# Edits to a minibinder against a DUF4468 domain-containing protein

The target is a DUF4468 domain-containing protein from Bacteroidota.

Target sequence: MKKIFQLLLVLCLPVAAHAQYFELTPDGFVNASDPSKKYVVLEFPDNDQKQAYDKVDQYFQSVTGKTYDVVRVPNDRISATATEKIEALAGIFKRPYDTQYTLTIRFKDGRIRIDAPSIDQMSAEDGKLRLYPTEPQKGVDAYFIFGKDGKVKNNPGKENLEEFFNDFVNEIIAVFKTSDGQDDDDDDW

Starting binder: QRERREIIALVDRLRRLLRMLQRRMDEARRRGGRPTEASYTAQFAVIRAYRQLRRIRFELLAQ

Here is the predicted structure of the unmutated complex.
């Protein structure tokens, strides 16, 4: 009873407003505050390059429920590939698209750069359904987020992709706010 | 602190439920059928709950 009530209360709470860092356009993700840029920069002045690298590396090693395929350039760059189920339209139906994506994070003293997420593939129904960002001028038998005119044809797909990758940015920010040893459990012992 | 540990446990339980639902839907496909529309609806509901709790978990991590 108490655990079910707590879950229902959490689900009824409004989602806290998060900054929107990336926006999906026909040309892919861009910086929502400056669409001429395909990256965001986050300032963490209390962290040098190695400290920032180590925190993001720990995130990719310890993120629950997901295995990243990680390529590391020590202290300089992390590139991580994984898959996530993203709800999007397949005609009039909603389907979970297995979305393969790559995230690249670069490090300098006092700041990180998160490159705009790269969507490598979106597929559903054991590969029978394909979803691409933009409909090409020559027809292709697939679904698209944006039509030939650049207008949104798959609004749930656009919104859910944006939500997922902006959640990622907010998770990274939270990792930088964490103090080691903050999970003191002295009351339990 | 106790509330944070409870939310982490709920996130872990939802993650396991998602794996179970995926296995059942994959099994339906292997038997030559399709998952029902109710199966897709349940999967989406659990995915949304998991993401909401994950957001809360990371907010608590940042405290």
């Amino acid at each position: 009873m108490k655990k079910i009530f707590q879950l229902l209360l959490v689900l009824c709470l409004p989602v806290a407003a998060h900054a929107q860092y990336f926006e999906l356009t026909p040309d892919g993700f861009v910086n929502a505050s400056d669409p001429s840029k395909k990256y965001v920069v986050l300032e963490f002045p209390d962290n040098d390059q190695k400290q920032a690298y180590d925190k993001v590396d720990q995130y990719f090693q310890s993120v629950t429920g997901k295995t990243y395929d990680v390529v590391r350039v020590p202290n300089d760059r992390i590139s991580a590939t994984a898959t996530e189920k993203i709800e999007a339209l397949a005609g009039i139906f909603k389907r979970p698209y297995d979305t393969q994506y790559t995230l690249t994070i670069r490090f300098k003293d006092g700041r990180i750069r998160i490159d705009a997420p790269s969507i490598d593939q979106m597929s559903a129904e054991d590969g029978k359904l394909r979803l691409y960002p933009t409909e090409p001028q020559k027809g292709v038998d697939a679904y698209f987020i944006f039509g030939k005119d650049g207008k949104v044809k798959n609004n749930p797909g656009k919104e859910n992709l944006e939500e997922f990758f902006n959640d990622f940015v907010n998770e990274i920010i939270a990792v930088f706010k964490t103090s080691d040893g903050q999970d003191d459990d002295d009351d339990d012992w | 602190q106790r509330e944070r540990r409870e939310i982490i446990a709920l996130v872990d339980r939802l993650r396991r439920l998602l794996r179970m639902l995926q296995r059942r839907m994959d099994e339906a496909r292997r038997r030559g059928g399709r998952p029902t529309e109710a199966s897709y609806t349940a999967q989406f509901a659990v995915i949304r709950a998991y993401r909401q709790l994950r957001r809360i978990r990371f907010e608590l991590l940042a405290q």

Every structure and binding outcome described here comes from computational prediction rather than measurement.

## Phe44Leu, Arg48Pro and Ile56Val

Editing the starting binder, the first incumbent, with Phe44Leu, Arg48Pro and Ile56Val greatly reduces predicted binding. All three lie in the binder's second helix. Leu44 keeps the contacts of phenylalanine, but Pro48 loses a salt bridge to target Glu87, and Val56 no longer rests against target Val10. Proline also disrupts helical hydrogen bonding, making it a likely, though unproven, cause.

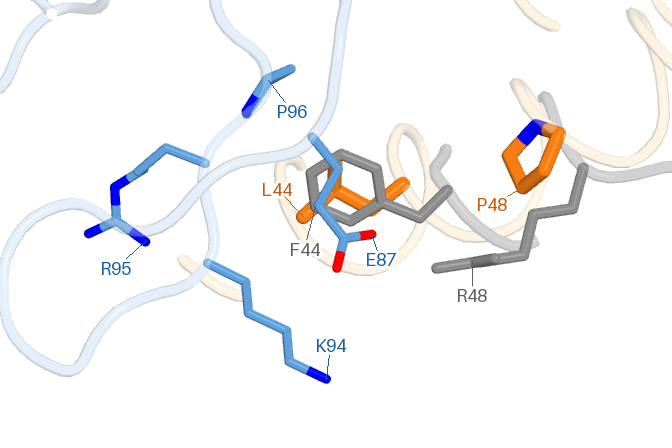
Phe44Leu and Arg48Pro beside target Glu87, Lys94, Arg95 and Pro96, with old side chains gray, new ones orange and target residues blue. These views use one predicted model apiece and draw its polar contacts as dashes; some don't hold up in repeat predictions, and the text doesn't count them.

## Gln22Glu, Leu53Phe and Arg55Glu

With Gln22Glu, Leu53Phe and Arg55Glu, predicted binding is sharply reduced, and the binder cannot be placed reliably. Its Gln22 and Leu53 make little contact in the incumbent, whereas Arg55 pairs with target Glu163 and Asp167. Reversing that charge plausibly turns attraction into repulsion.

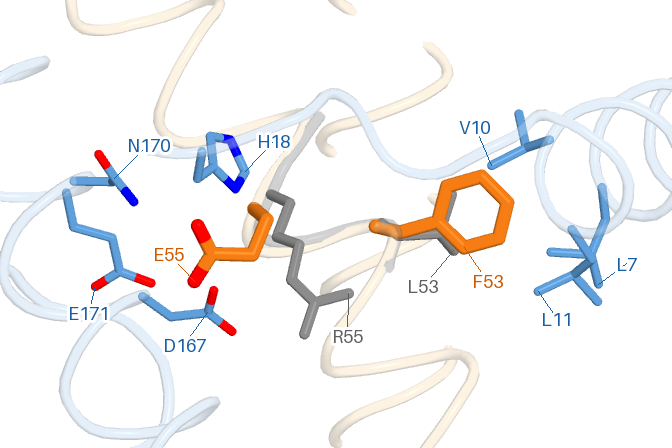
Arg55Glu and Leu53Phe overlaid on the incumbent's pose, near target Val10, Leu11 and Asp167.

## Arg4Tyr, Arg51Tyr, Glu59Lys and Ala62Leu

Arg4Tyr, Arg51Tyr, Glu59Lys and Ala62Leu together reduce predicted binding greatly, leaving the pose uncertain. The tyrosines cannot reproduce the salt bridges from Arg4 to target Asp183 and from Arg51 to target Glu84, although the other edits may also contribute.

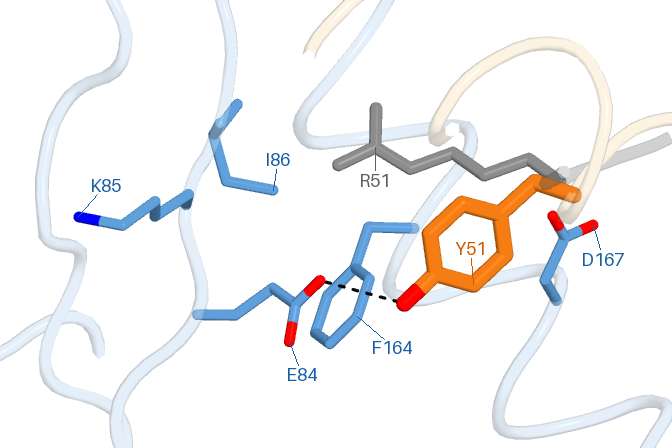
Arg51Tyr with target Glu84, Lys85, Phe164 and Asp167.

## Gln43Phe, Phe44Trp, Arg54Tyr and Arg55Trp

The variant carrying Gln43Phe, Phe44Trp, Arg54Tyr and Arg55Trp has much reduced predicted binding and no dependable pose. In the incumbent, Arg54 pairs with target Glu171, and Arg55 with target Glu163 and Asp167. Bulky neutral rings probably suit this acidic helix face poorly.

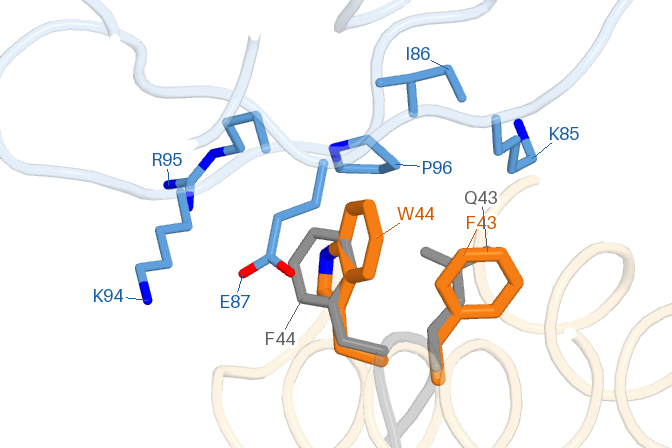
Phe44Trp and Gln43Phe overlaid on the incumbent's pose, near target Lys85, Glu87 and Pro96.

## Glu37Ile, Leu53Ile, Arg55Asn and Leu61Ile

Combining Glu37Ile, Leu53Ile, Arg55Asn and Leu61Ile strongly reduces predicted binding, and no clear arrangement emerges. The binder loses the charges of Arg55 and of Glu37, a partner of target Arg95. Three added beta-branched residues might also weaken its second helix.

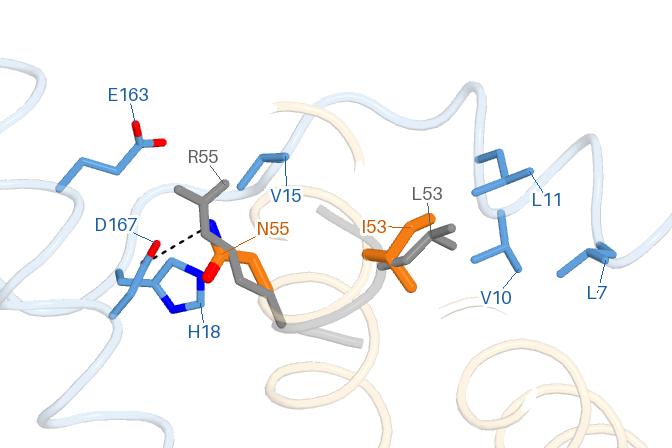
Arg55Asn and Leu53Ile with target Val10, Leu11, Glu163 and Asp167.

## Arg15Asn, Arg55Gln and Phe58Ala

After Arg15Asn, Arg55Gln and Phe58Ala, predicted binding is greatly reduced and the placement is unreliable. The incumbent's Arg15 hydrogen-bonds to target Thr64, while its Phe58 lies against target Tyr59, Glu171 and Ala174. Shortening both while neutralizing position 55 may remove several supports at once.

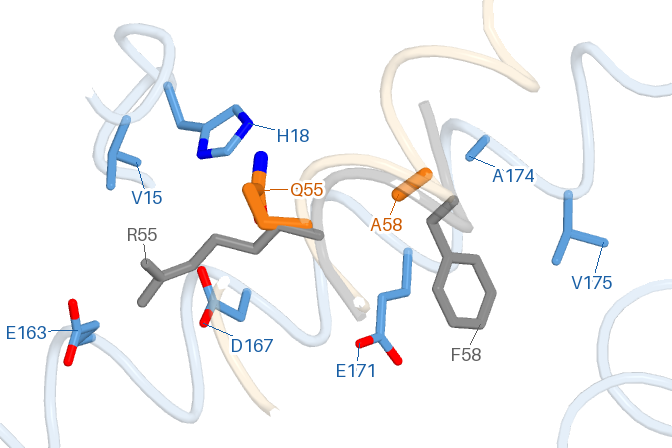
Phe58Ala and Arg55Gln overlaid on the incumbent's pose, near target Glu163, Asp167, Glu171 and Ala174.

## Arg55Ile, Glu59Val and Ala62Phe

Arg55Ile, Glu59Val and Ala62Phe bring a large reduction in predicted binding, without a trustworthy pose. Isoleucine cannot form the salt bridges of Arg55, and phenylalanine may crowd the spot where Ala62 meets target Ala174 and Lys177.

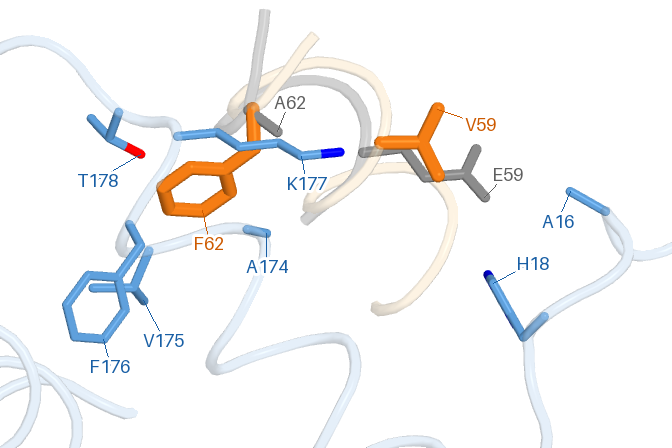
Ala62Phe and Glu59Val overlaid on the incumbent's pose, near target His18, Ala174 and Lys177.

## Arg2Gln, Phe44Tyr, Phe58Val and Gln63Val

With Arg2Gln, Phe44Tyr, Phe58Val and Gln63Val, predicted binding is heavily reduced and the pose is unresolved. Binder Arg2 and Gln63 have no lasting target contacts, so suspicion falls on the packing positions, where residue 44 gains a hydroxyl and residue 58 loses its ring.

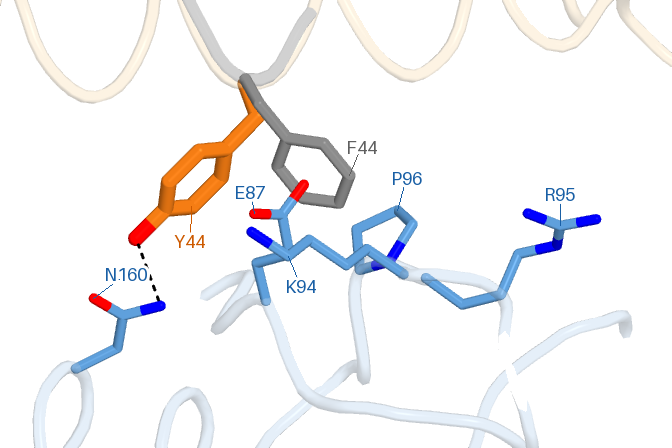
Phe44Tyr with target Glu87, Lys94, Arg95 and Pro96.

## Ala62Leu

Ala62Leu alone greatly reduces predicted binding. At the end of the second helix, leucine touches target Ala174 and Lys177 just as alanine does, so the contacts do not explain the loss.

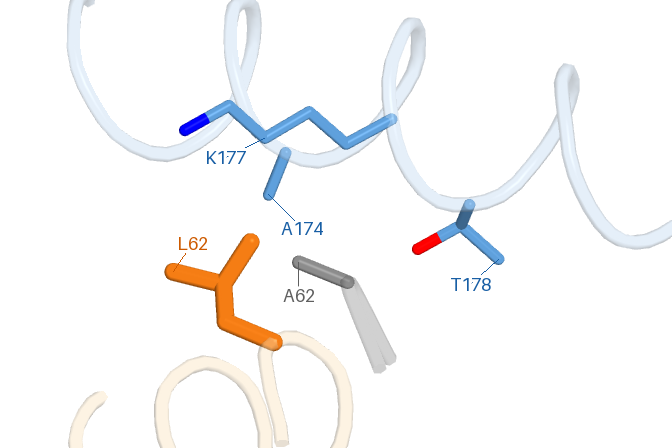
Ala62Leu with target Ala174, Lys177 and Thr178.

## Glu59Asp

Glu59Asp leaves predicted binding essentially unchanged. Both side chains are acidic and only graze target His18, consistent with a peripheral role. The starting design remains the incumbent.

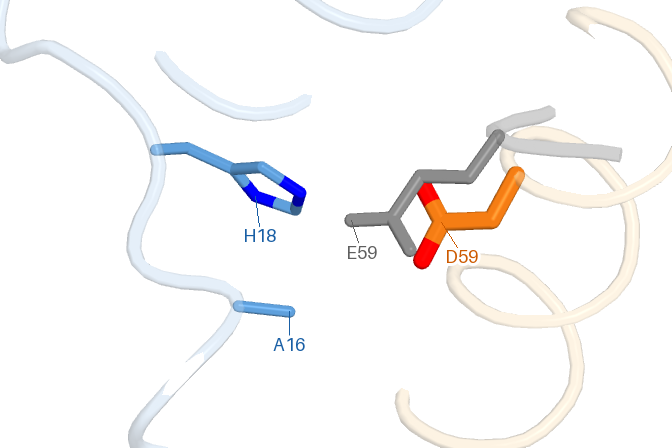
Glu59Asp with target Ala16 and His18.

## Phe44Leu

Phe44Leu alone improves predicted binding, and this variant becomes the incumbent. Leucine stays against target Glu87, Lys94 and Pro96 but gives up target Arg95. Binder Gln43 now packs against target Pro96. Binder Arg51 exchanges a hydrogen bond to the target's Lys85 backbone for contact with its Phe164 and a salt bridge to its Asp167.

The smaller side chain may let the helix settle differently. This result also points to Arg48Pro or Ile56Val as the liability in the first variant.

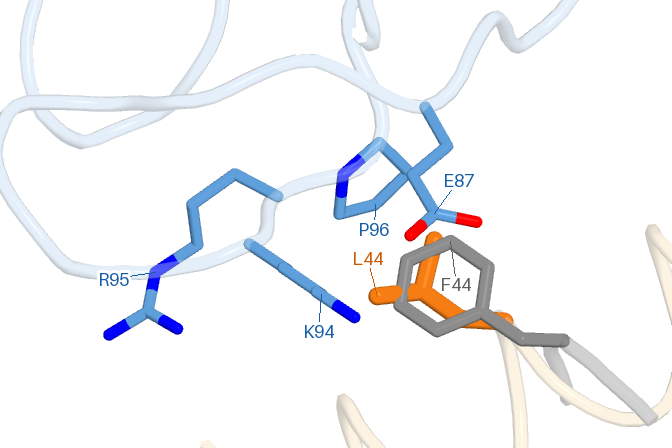
Phe44Leu with target Glu87, Lys94, Arg95 and Pro96.

## Arg19Lys

With Arg19Lys, predicted binding is about the same, and the edit is not kept. Neither residue makes steady target contact from this first-helix position, and the charge is conserved.

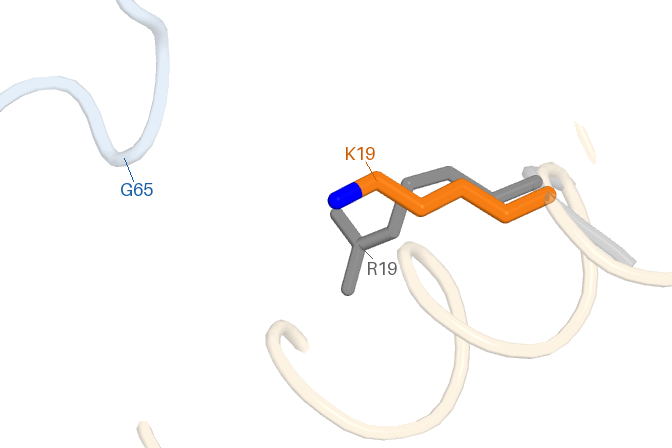
Arg19Lys with target Gly65.

## Glu6Trp, Arg51Met and Gln52Trp

Glu6Trp, Arg51Met and Gln52Trp sharply reduce predicted binding and leave the binder's position in doubt. Methionine cannot maintain the salt bridges from Arg51 to target Glu84 and Asp167. Tryptophan may also be too large where Gln52 meets target Val15.

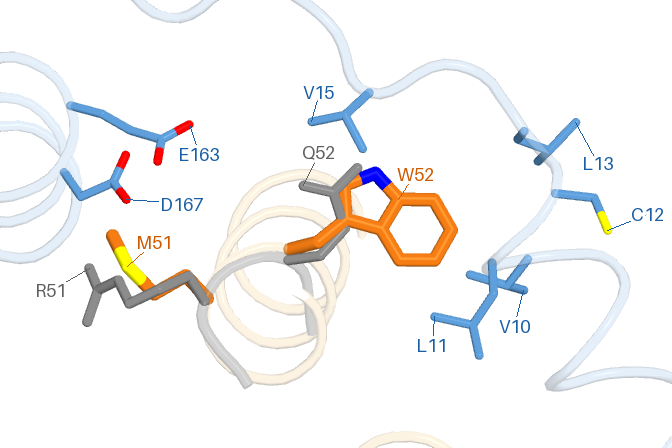
Arg51Met and Gln52Trp overlaid on the incumbent's pose, near target Val15, Glu163 and Asp167.

## Gln1Ser, Tyr40Asp and Ala62Leu

Gln1Ser, Tyr40Asp and Ala62Leu together improve predicted binding, and all three are carried forward. Ser1 gains a hydrogen bond to target Asp183. Tyr40 packs against target Arg95 and Pro96 and hydrogen-bonds to target Glu125; its replacement, Asp40, keeps the proline contact and forms a salt bridge with the arginine. Leu62 reaches target Ile173 as well as Ala174.

The pose also shifts. Among other changes, binder Arg15 gains a salt bridge to target Glu171, while binder Glu37 loses its bridge to target Arg95. Since Ala62Leu is harmful alone in the starting design, either it fits the new pose better or the other edits outweigh its cost.

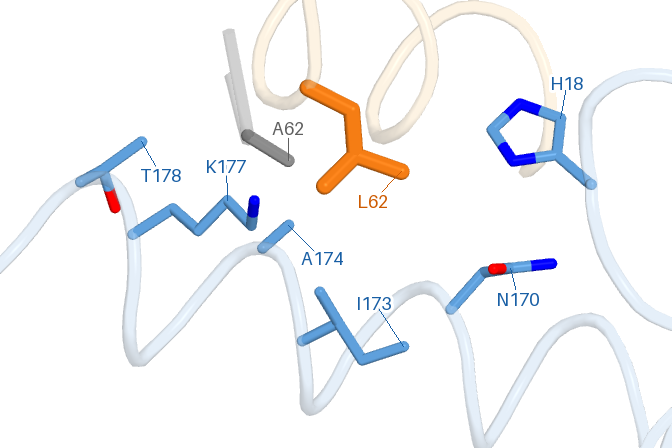
Ala62Leu with target His18, Asn170, Ile173 and Ala174.

## Thr36Arg, Ser39Arg, Arg51Lys and Phe58Ile

With Thr36Arg, Ser39Arg, Arg51Lys and Phe58Ile, predicted binding is improved, giving a new incumbent. Thr36 and Ser39 lack stable target contacts, but Arg36 forms salt bridges with target Glu125 and Asp126, despite lying near the like charge of target Arg95. Arg39 also pairs with target Glu125.

Lys51 preserves the interactions that arginine makes in the shifted pose with target Asn160 and Glu163, and Ile58 preserves packing against target Asp167, Asn170 and Glu171. A few contacts elsewhere are lost. The new pairing with the acidic loop is the likeliest source of the gain, though no variant isolates it.

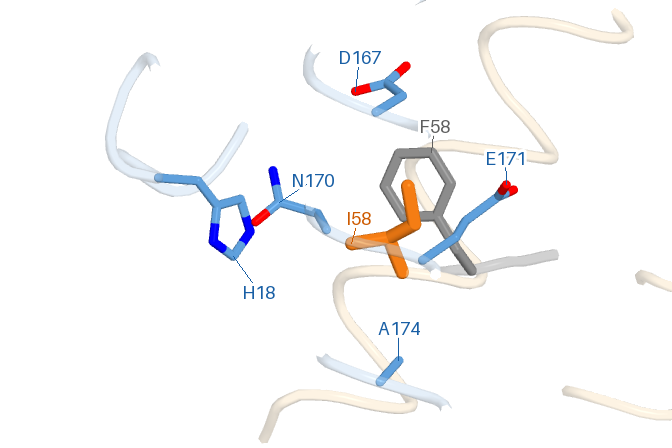
Phe58Ile with target Asp167, Asn170 and Glu171.

## The resulting design and the target's preferences

This last variant is the best overall, with predicted binding greatly improved over the start and a confidently modelled interface. It carries Gln1Ser, Thr36Arg, Ser39Arg, Tyr40Asp, Phe44Leu, Arg51Lys, Phe58Ile and Ala62Leu.

Final binder: SRERREIIALVDRLRRLLRMLQRRMDEARRRGGRPREARDTAQLAVIRAYKQLRRIRIELLLQ

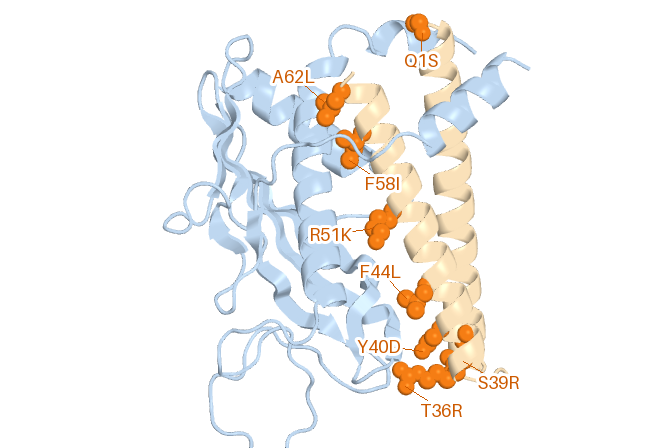
The final complex, with the target pale blue, the binder pale orange and side chains that differ from the start as orange spheres.

The predictions favor a second helix whose charges complement the target patch by patch. Positive residues at binder positions 51, 54 and 55 face the target's Glu163, Asp167 and Glu171. Arginines at 36 and 39 meet the target's Glu125–Asp126 loop, Arg48 meets its Glu87, and acidic residues at 37 and 40 meet its Arg95.

For packing, the predictions favor leucine over phenylalanine at binder position 44, the only gain traced to a single edit. Isoleucine at 47, 56 and 58 and leucine at 61 supply further nonpolar contact, while leucine at 62 appears acceptable only in some contexts.

The predictions argue against proline within the second helix, added aromatic bulk along the interface, and loss of positive charge at 51 or 55. Each warning rests on combined edits, but every variant that removes either charge has greatly reduced predicted binding.